Point mutations in a minibinder against a Pseudomonas beta-helix protein

The starting design was a 74-residue minibinder modelled against a strand edge of its target, a right-handed parallel beta-helix repeat-containing protein from Pseudomonas. All structures and binding outcomes here were computed, and none was measured.

Target sequence: MSRHLLFKKRLALTLFSLMLTSLAYSSPRPITELLMHAEGANRWRLPLGEYKGQFTIEQSMQIVCDKGAVFDAEGAGNALFISAPDVRVEGCTLLNWGRDMTAMNAAIFIDPQATGAMIRNNTMNGPGFGIWVDRAHDVSLIDN

Starting design: MSERKMKVAFEDENGERYVVEKPVENPELLELVASANEQGENIVIEVESDNVESHEKVSPEVAEKLKKLKEEEQ

In silico complex, binder last:
Amino acid sequence: MSRHLLFKKRLALTLFSLMLTSLAYSSPRPITELLMHAEGANRWRLPLGEYKGQFTIEQSMQIVCDKGAVFDAEGAGNALFISAPDVRVEGCTLLNWGRDMTAMNAAIFIDPQATGAMIRNNTMNGPGFGIWVDRAHDVSLIDN
Amino acid sequence: MSERKMKVAFEDENGERYVVEKPVENPELLELVASANEQGENIVIEVESDNVESHEKVSPEVAEKLKKLKEEEQ
């Protein structure tokens, strides 16, 4: 009786720990959670600081980073995933995204809906791929 | 059977522009790009995209390796 109870407790704790790790690891967040400093219609400033995690840009907008604003993807996934047209990302530093070449992990992944993307003056230092443009059109990649 | 291609556009140390085109699953090109990015050389991969403007320069060493891969499909 007590051995079965210990086994069930160990199994439950193991499954719970795996679930928490999976949730923290596989849950990219909308970039809008970081946007607190509007500079105009659909234009946002990211101040100096560390922005940890993986972020998605799911609506047309311009992101302008201050010097020292750093995205840190914590060793997994894409740092930024762009899935809306006419997105601009400028002046950001991106670090530590994933190395999974089957999942095509990149600092900035531009999906088929991200037509008209403008990515300029960003710094990318990490494993895996830099910028991956997948079936998007009219994309400008300047001084990265 | 549809074969997806990826393109890598780059400039060498003389400002000359090249394009390498391989199947998306080509391991040699993928590993070369990942290795170069890890050392701070931003290399763009394009898959079935039109009108992608990029001006990324690479080191002479990386340029030579990319040119070799381009020639292997001649």

Below, residues numbered up to 74 belong to the binder, and higher numbers to the target. The binder's third strand paired with the target backbone at I131, V133 and R135, and the following loop and fourth strand continued the pairing at D138, V139 and L141. Side chains from the first helix and third strand covered the aromatic rings of F129 and W132. Salt bridges joined R4 to D134 and E38 to R99. Each variant was compared with the parent sequence, meaning the best design up to that point.

V47T was predicted to be neutral. Threonine, similar in shape to valine, preserved the strand pairing and the packing on W132, while adding hydrogen bonds to W132 and D134. These may only have repaid the cost of taking a hydroxyl out of water. The parent sequence kept valine.

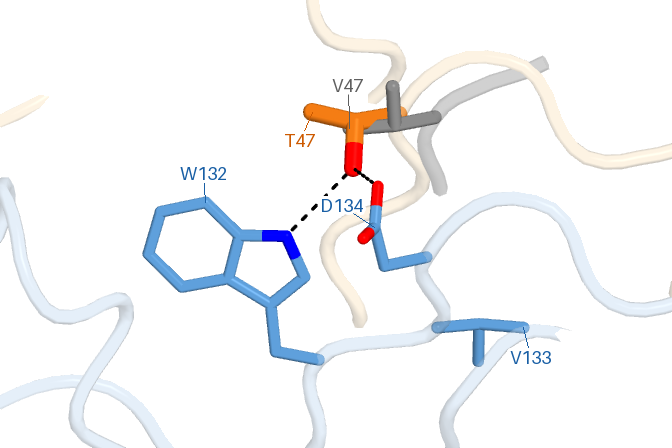
V47T beside target W132, V133 and D134, with the old side chain in gray, the new one in orange and target residues in blue. Dashes in these pictures mark polar contacts in a single prediction; the text follows the consensus of the predictions, so the two can differ.

E48S gave a predicted loss. The loop glutamate had only grazed R135 and H137, and serine retained just the faint contact with R135. Such marginal contacts explain little, although removing a negative charge near an arginine may have mattered.

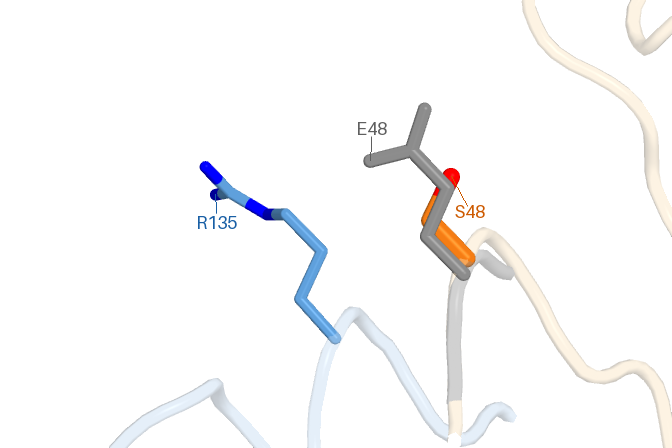
E48S near target R135.

V52A was expected to hurt. In the fourth strand, valine had rested on V139, whereas alanine made no consistent contact with the target. The preceding loop also lost contacts with V133 and H137. Despite new contacts elsewhere, this suggested that valine helped seat this segment.

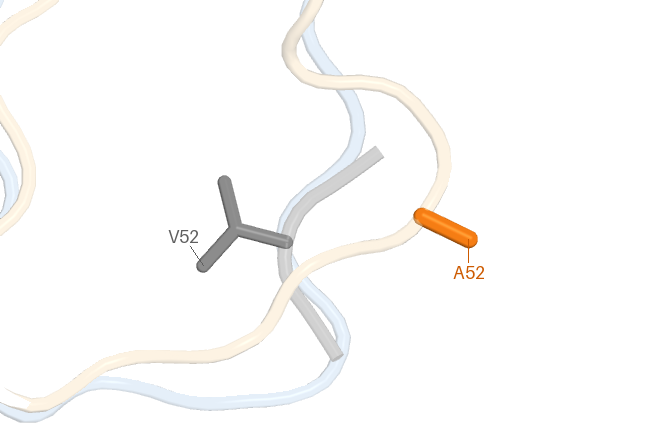
V52A, with the old binder laid onto the new pose and no target residue near enough to draw.

I45V left predicted binding about unchanged and was not retained. Valine kept the backbone hydrogen bonds to I131 and V133 and the contact with W132, but no longer reached F129. A new contact between A34 and M101 may have compensated.

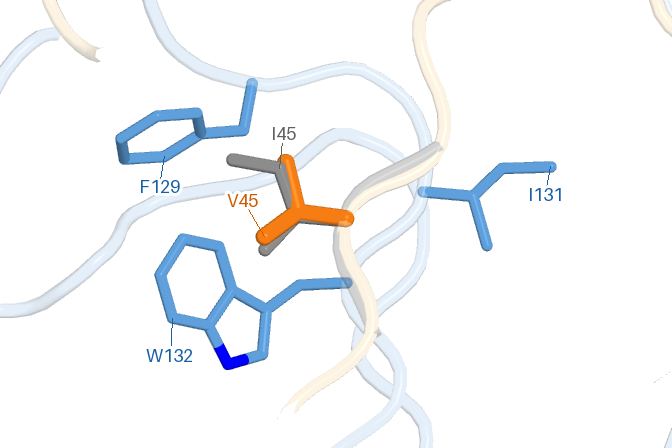
I45V with target F129, I131 and W132.

E38D was also predicted to be neutral and was set aside. The shorter acid gave up the salt bridge to R99 and lay against P127 instead. The ion pair therefore appeared dispensable, as exposed salt bridges often are.

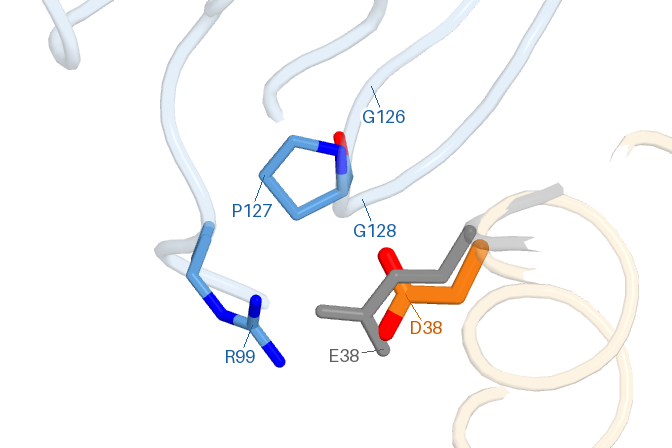
E38D with target R99, G126, P127 and G128.

N51L was a poorer predicted binder. Asparagine had packed and hydrogen-bonded against D138, while its backbone paired with D138 and V139. Leucine lost all of this and merely brushed V139. A hydrocarbon side chain cannot hydrogen-bond to aspartate, and it probably unsettled the loop as well.

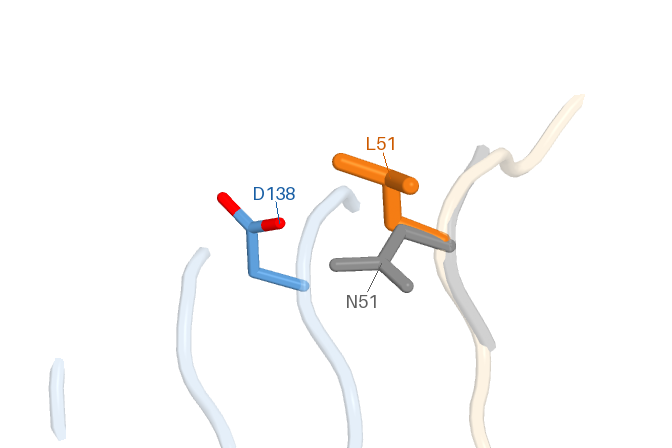
N51L next to target D138.

I43W produced a large predicted loss. Isoleucine, in the third strand, had made only glancing contact with G130 and I131, and with tryptophan the binder could not be placed reliably on the target. The bulky ring may have disturbed the fold or the strand pairing, but no dependable contacts were available to show which.

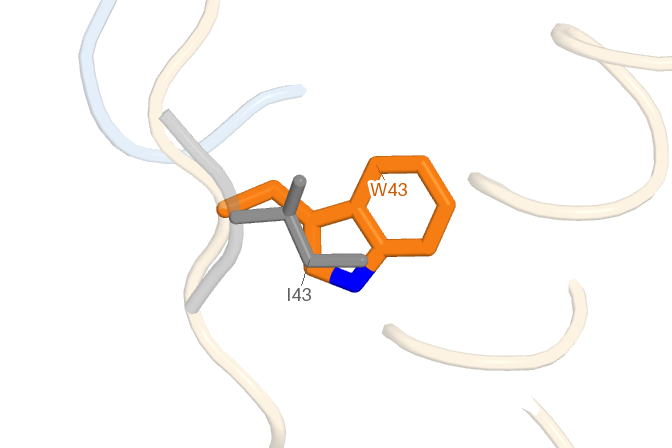
I43W, with no target residue close enough to be shown.

N37Y was predicted to be deleterious. From the first helix, asparagine had packed on F129 and hydrogen-bonded to the backbone of G128. Tyrosine lay against F129 and G130 but lost the hydrogen bond, suggesting that extra packing could not replace a polar link to this glycine-rich loop.

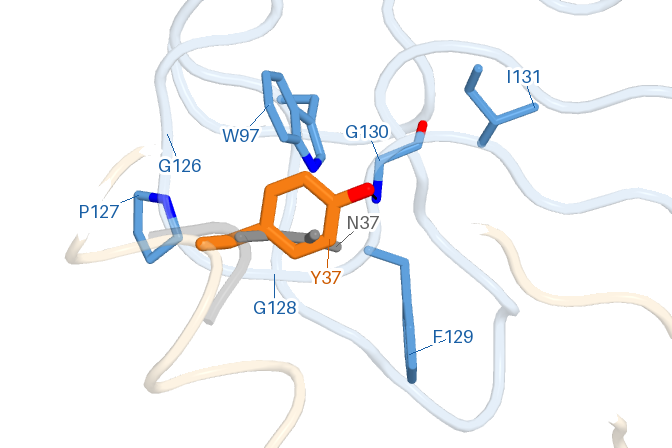
N37Y with target W97 and the stretch from G126 to I131.

E48I was expected to hurt. Isoleucine turned glutamate's fleeting contacts into definite packing on R135, yet fared worse. Since both replacements at this position removed the charge, a longer-range attraction to R135 was a plausible, unproven reason to prefer glutamate.

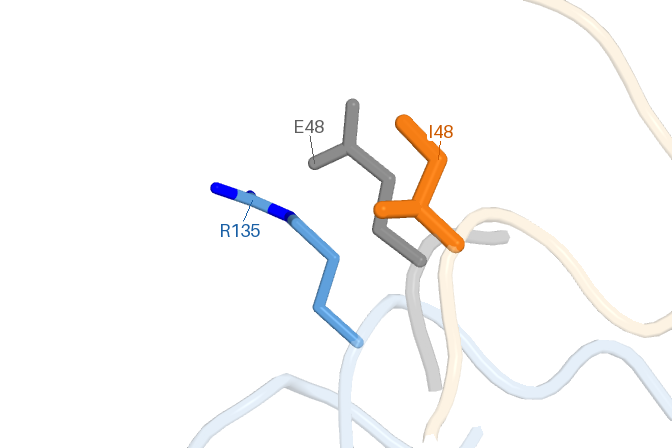
E48I beside target R135.

E46M gave a predicted gain and entered the parent sequence. Glutamate had scarcely reached V133, whereas methionine packed against it. A flexible, nonpolar side chain probably suited this valine better than a carboxylate, adding hydrophobic contact beside the paired strands.

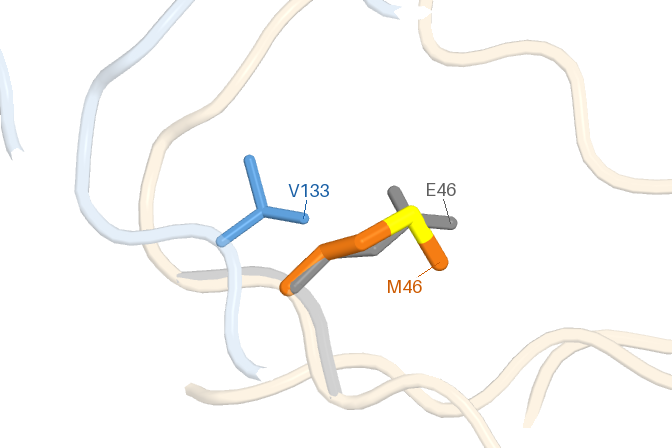
E46M beside target V133.

V33A, made on the E46M background, was predicted to be neutral and was not adopted. Alanine touched F129 as valine had, so the extra methyl groups seemed unnecessary. New contacts from E38 to the G126 backbone and from N42 to I131 brought no net benefit.

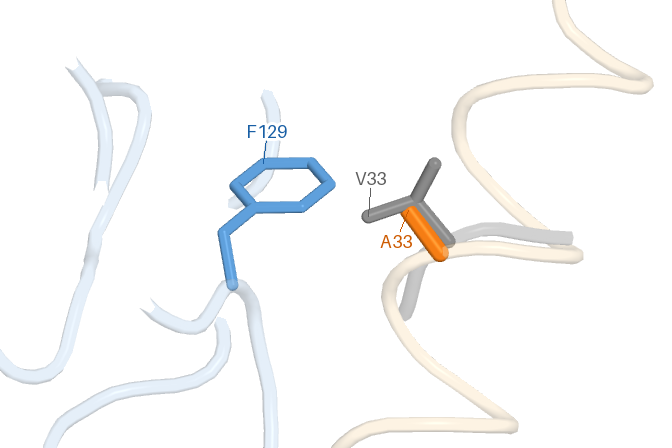
V33A against target F129.

V33L was a poorer predicted binder. Leucine reached M101 as well as F129, but the binder shifted on the target. N37 and E38 gained contacts with R99, while L30 left F129 and W132 and the salt bridge from R4 to D134 broke. The larger side chain apparently pushed the helix out of its seat.

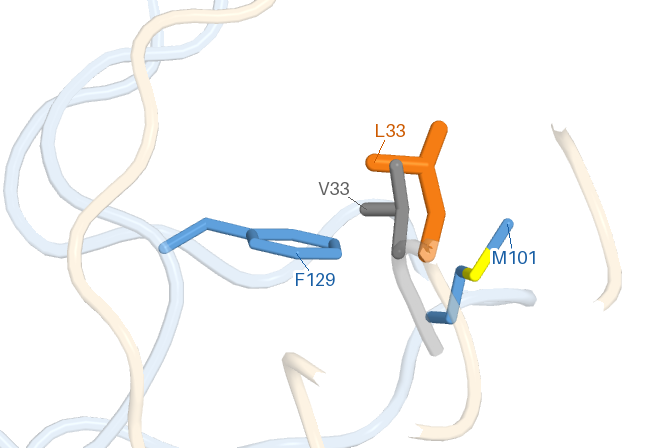
V33L with target M101 and F129, the old binder superposed on the new pose.

N37Q was expected to help, and it joined E46M in the parent sequence. Glutamine kept the F129 contact, added packing on W97 and G130, and hydrogen-bonded to the backbone of G130 in place of G128. Its extra methylene seemed to provide reach while preserving the amide that tyrosine lacked.

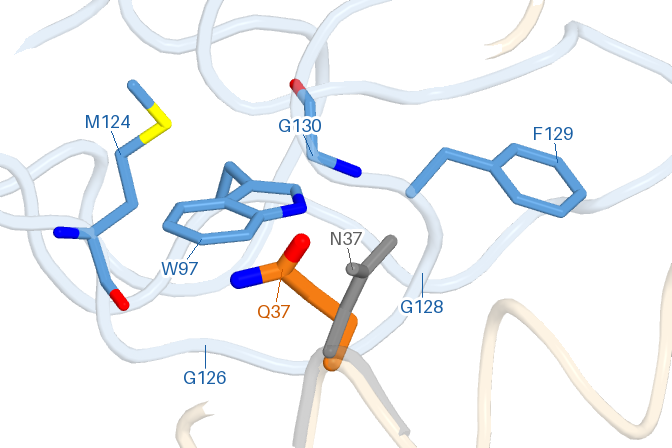
N37Q among target W97, M124, G126, G128, F129 and G130.

S54A resulted in a predicted loss. Both residues packed on L141, and the variant even gained a backbone hydrogen bond between H55 and L141. The contacts did not account for this outcome.

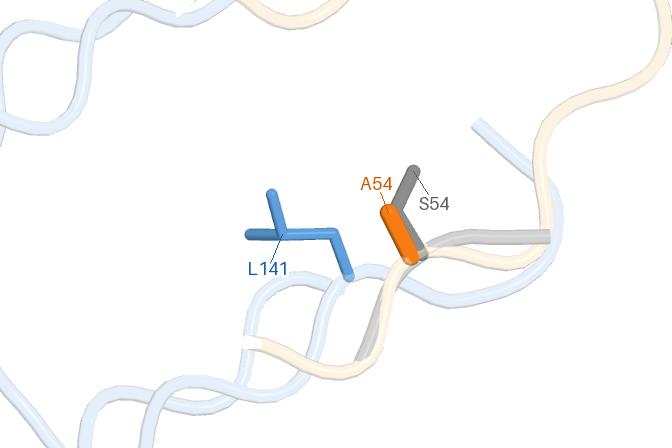
S54A next to target L141.

Q74E was predicted to be neutral and was not kept. Neither residue made lasting contact with the target, consistent with a C-terminal position where an added charge mattered little.

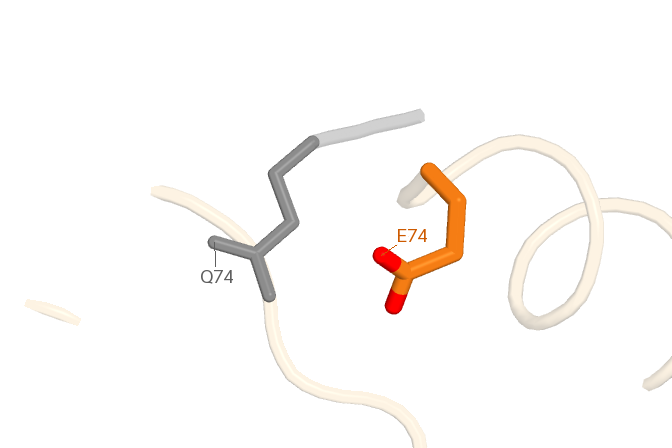
Q74E, with the old binder overlaid on the new pose and no target residue within drawing range.

V33A, now made on the N37Q+E46M background, was predicted to be beneficial and was carried into the parent sequence. Alanine again touched F129, and I43 gained a backbone hydrogen bond with I131, extending the strand pairing. The same mutation had been neutral before N37Q, so a small residue may have let the helix settle around the longer glutamine one turn away.

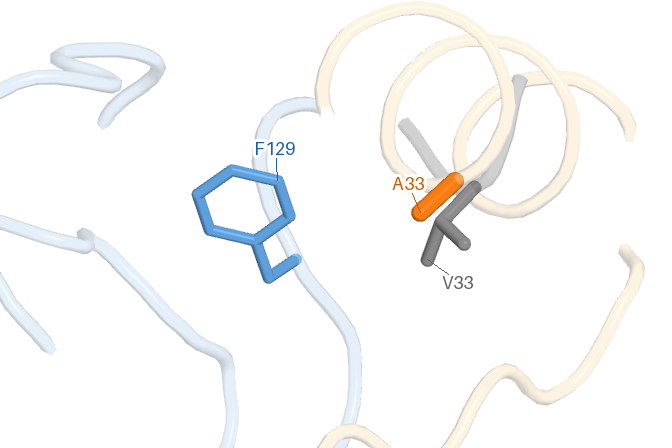
V33A beside target F129.

I45V, repeated on the V33A+N37Q+E46M background, was expected to hurt. Valine again kept the strand pairing and W132 contact while losing F129. This time V24 also lost W132, and new contacts at L141 and N144 evidently did not compensate. With less bulk at position 33, cover of the aromatic rings may have depended more on isoleucine.

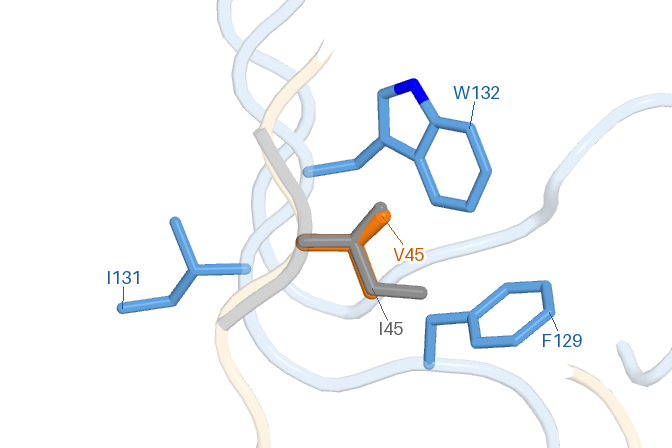
I45V near target F129, I131 and W132.

M46W was predicted to be deleterious. Tryptophan still packed on V133, but S49 lost its hydrogen bond to that residue's backbone, V52 left V139, and E31 left M101. Although N42 and V44 gained contacts, the rigid ring probably fitted less easily than methionine.

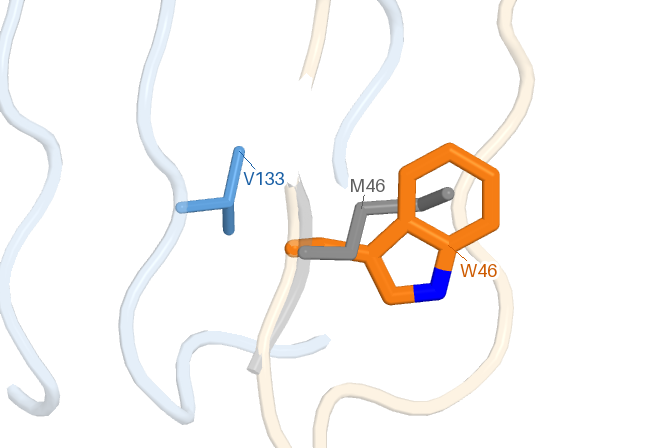
M46W against target V133.

The best design overall was V33A+N37Q+E46M, a far better predicted binder than the starting design, with a confidently modelled interface.

Final design: MSERKMKVAFEDENGERYVVEKPVENPELLELAASAQEQGENIVIMVESDNVESHEKVSPEVAEKLKKLKEEEQ

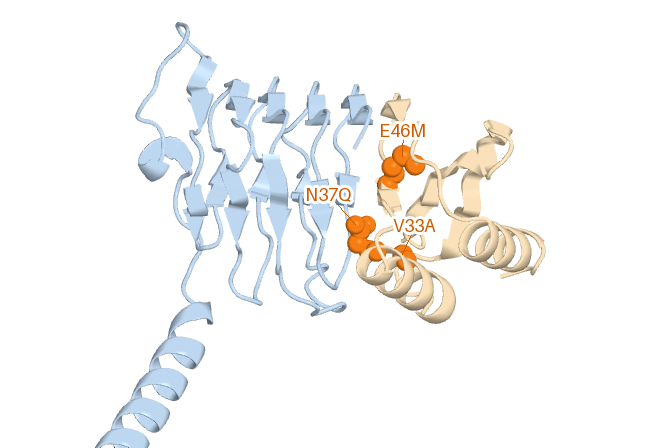
The final complex, with the target in pale blue, the binder in pale orange and the mutated side chains as orange spheres.

Against this target, the predictions favored backbone pairing along I131 to R135 and D138 to L141, supported by closely fitted side chains. The F129 and W132 rings were covered by nonpolar V24, L30, A34, I45 and V47, with isoleucine the safer choice at 45. Position 37 favored a long amide that could both reach W97 and bond to the G130 backbone, and alongside it position 33 favored alanine. Target V133 was best met by flexible methionine at 46, V139 by valine at 52, and D138 by polar asparagine at 51. Glutamate at 48 and serine at 54 were worth keeping, for less certain reasons, while positions 38, 47 and 74 tolerated conservative changes. The predictions argued against larger side chains at 33, bulky aromatics at 37, 43 and 46, and hydrophobic replacements at loop positions 48 and 51.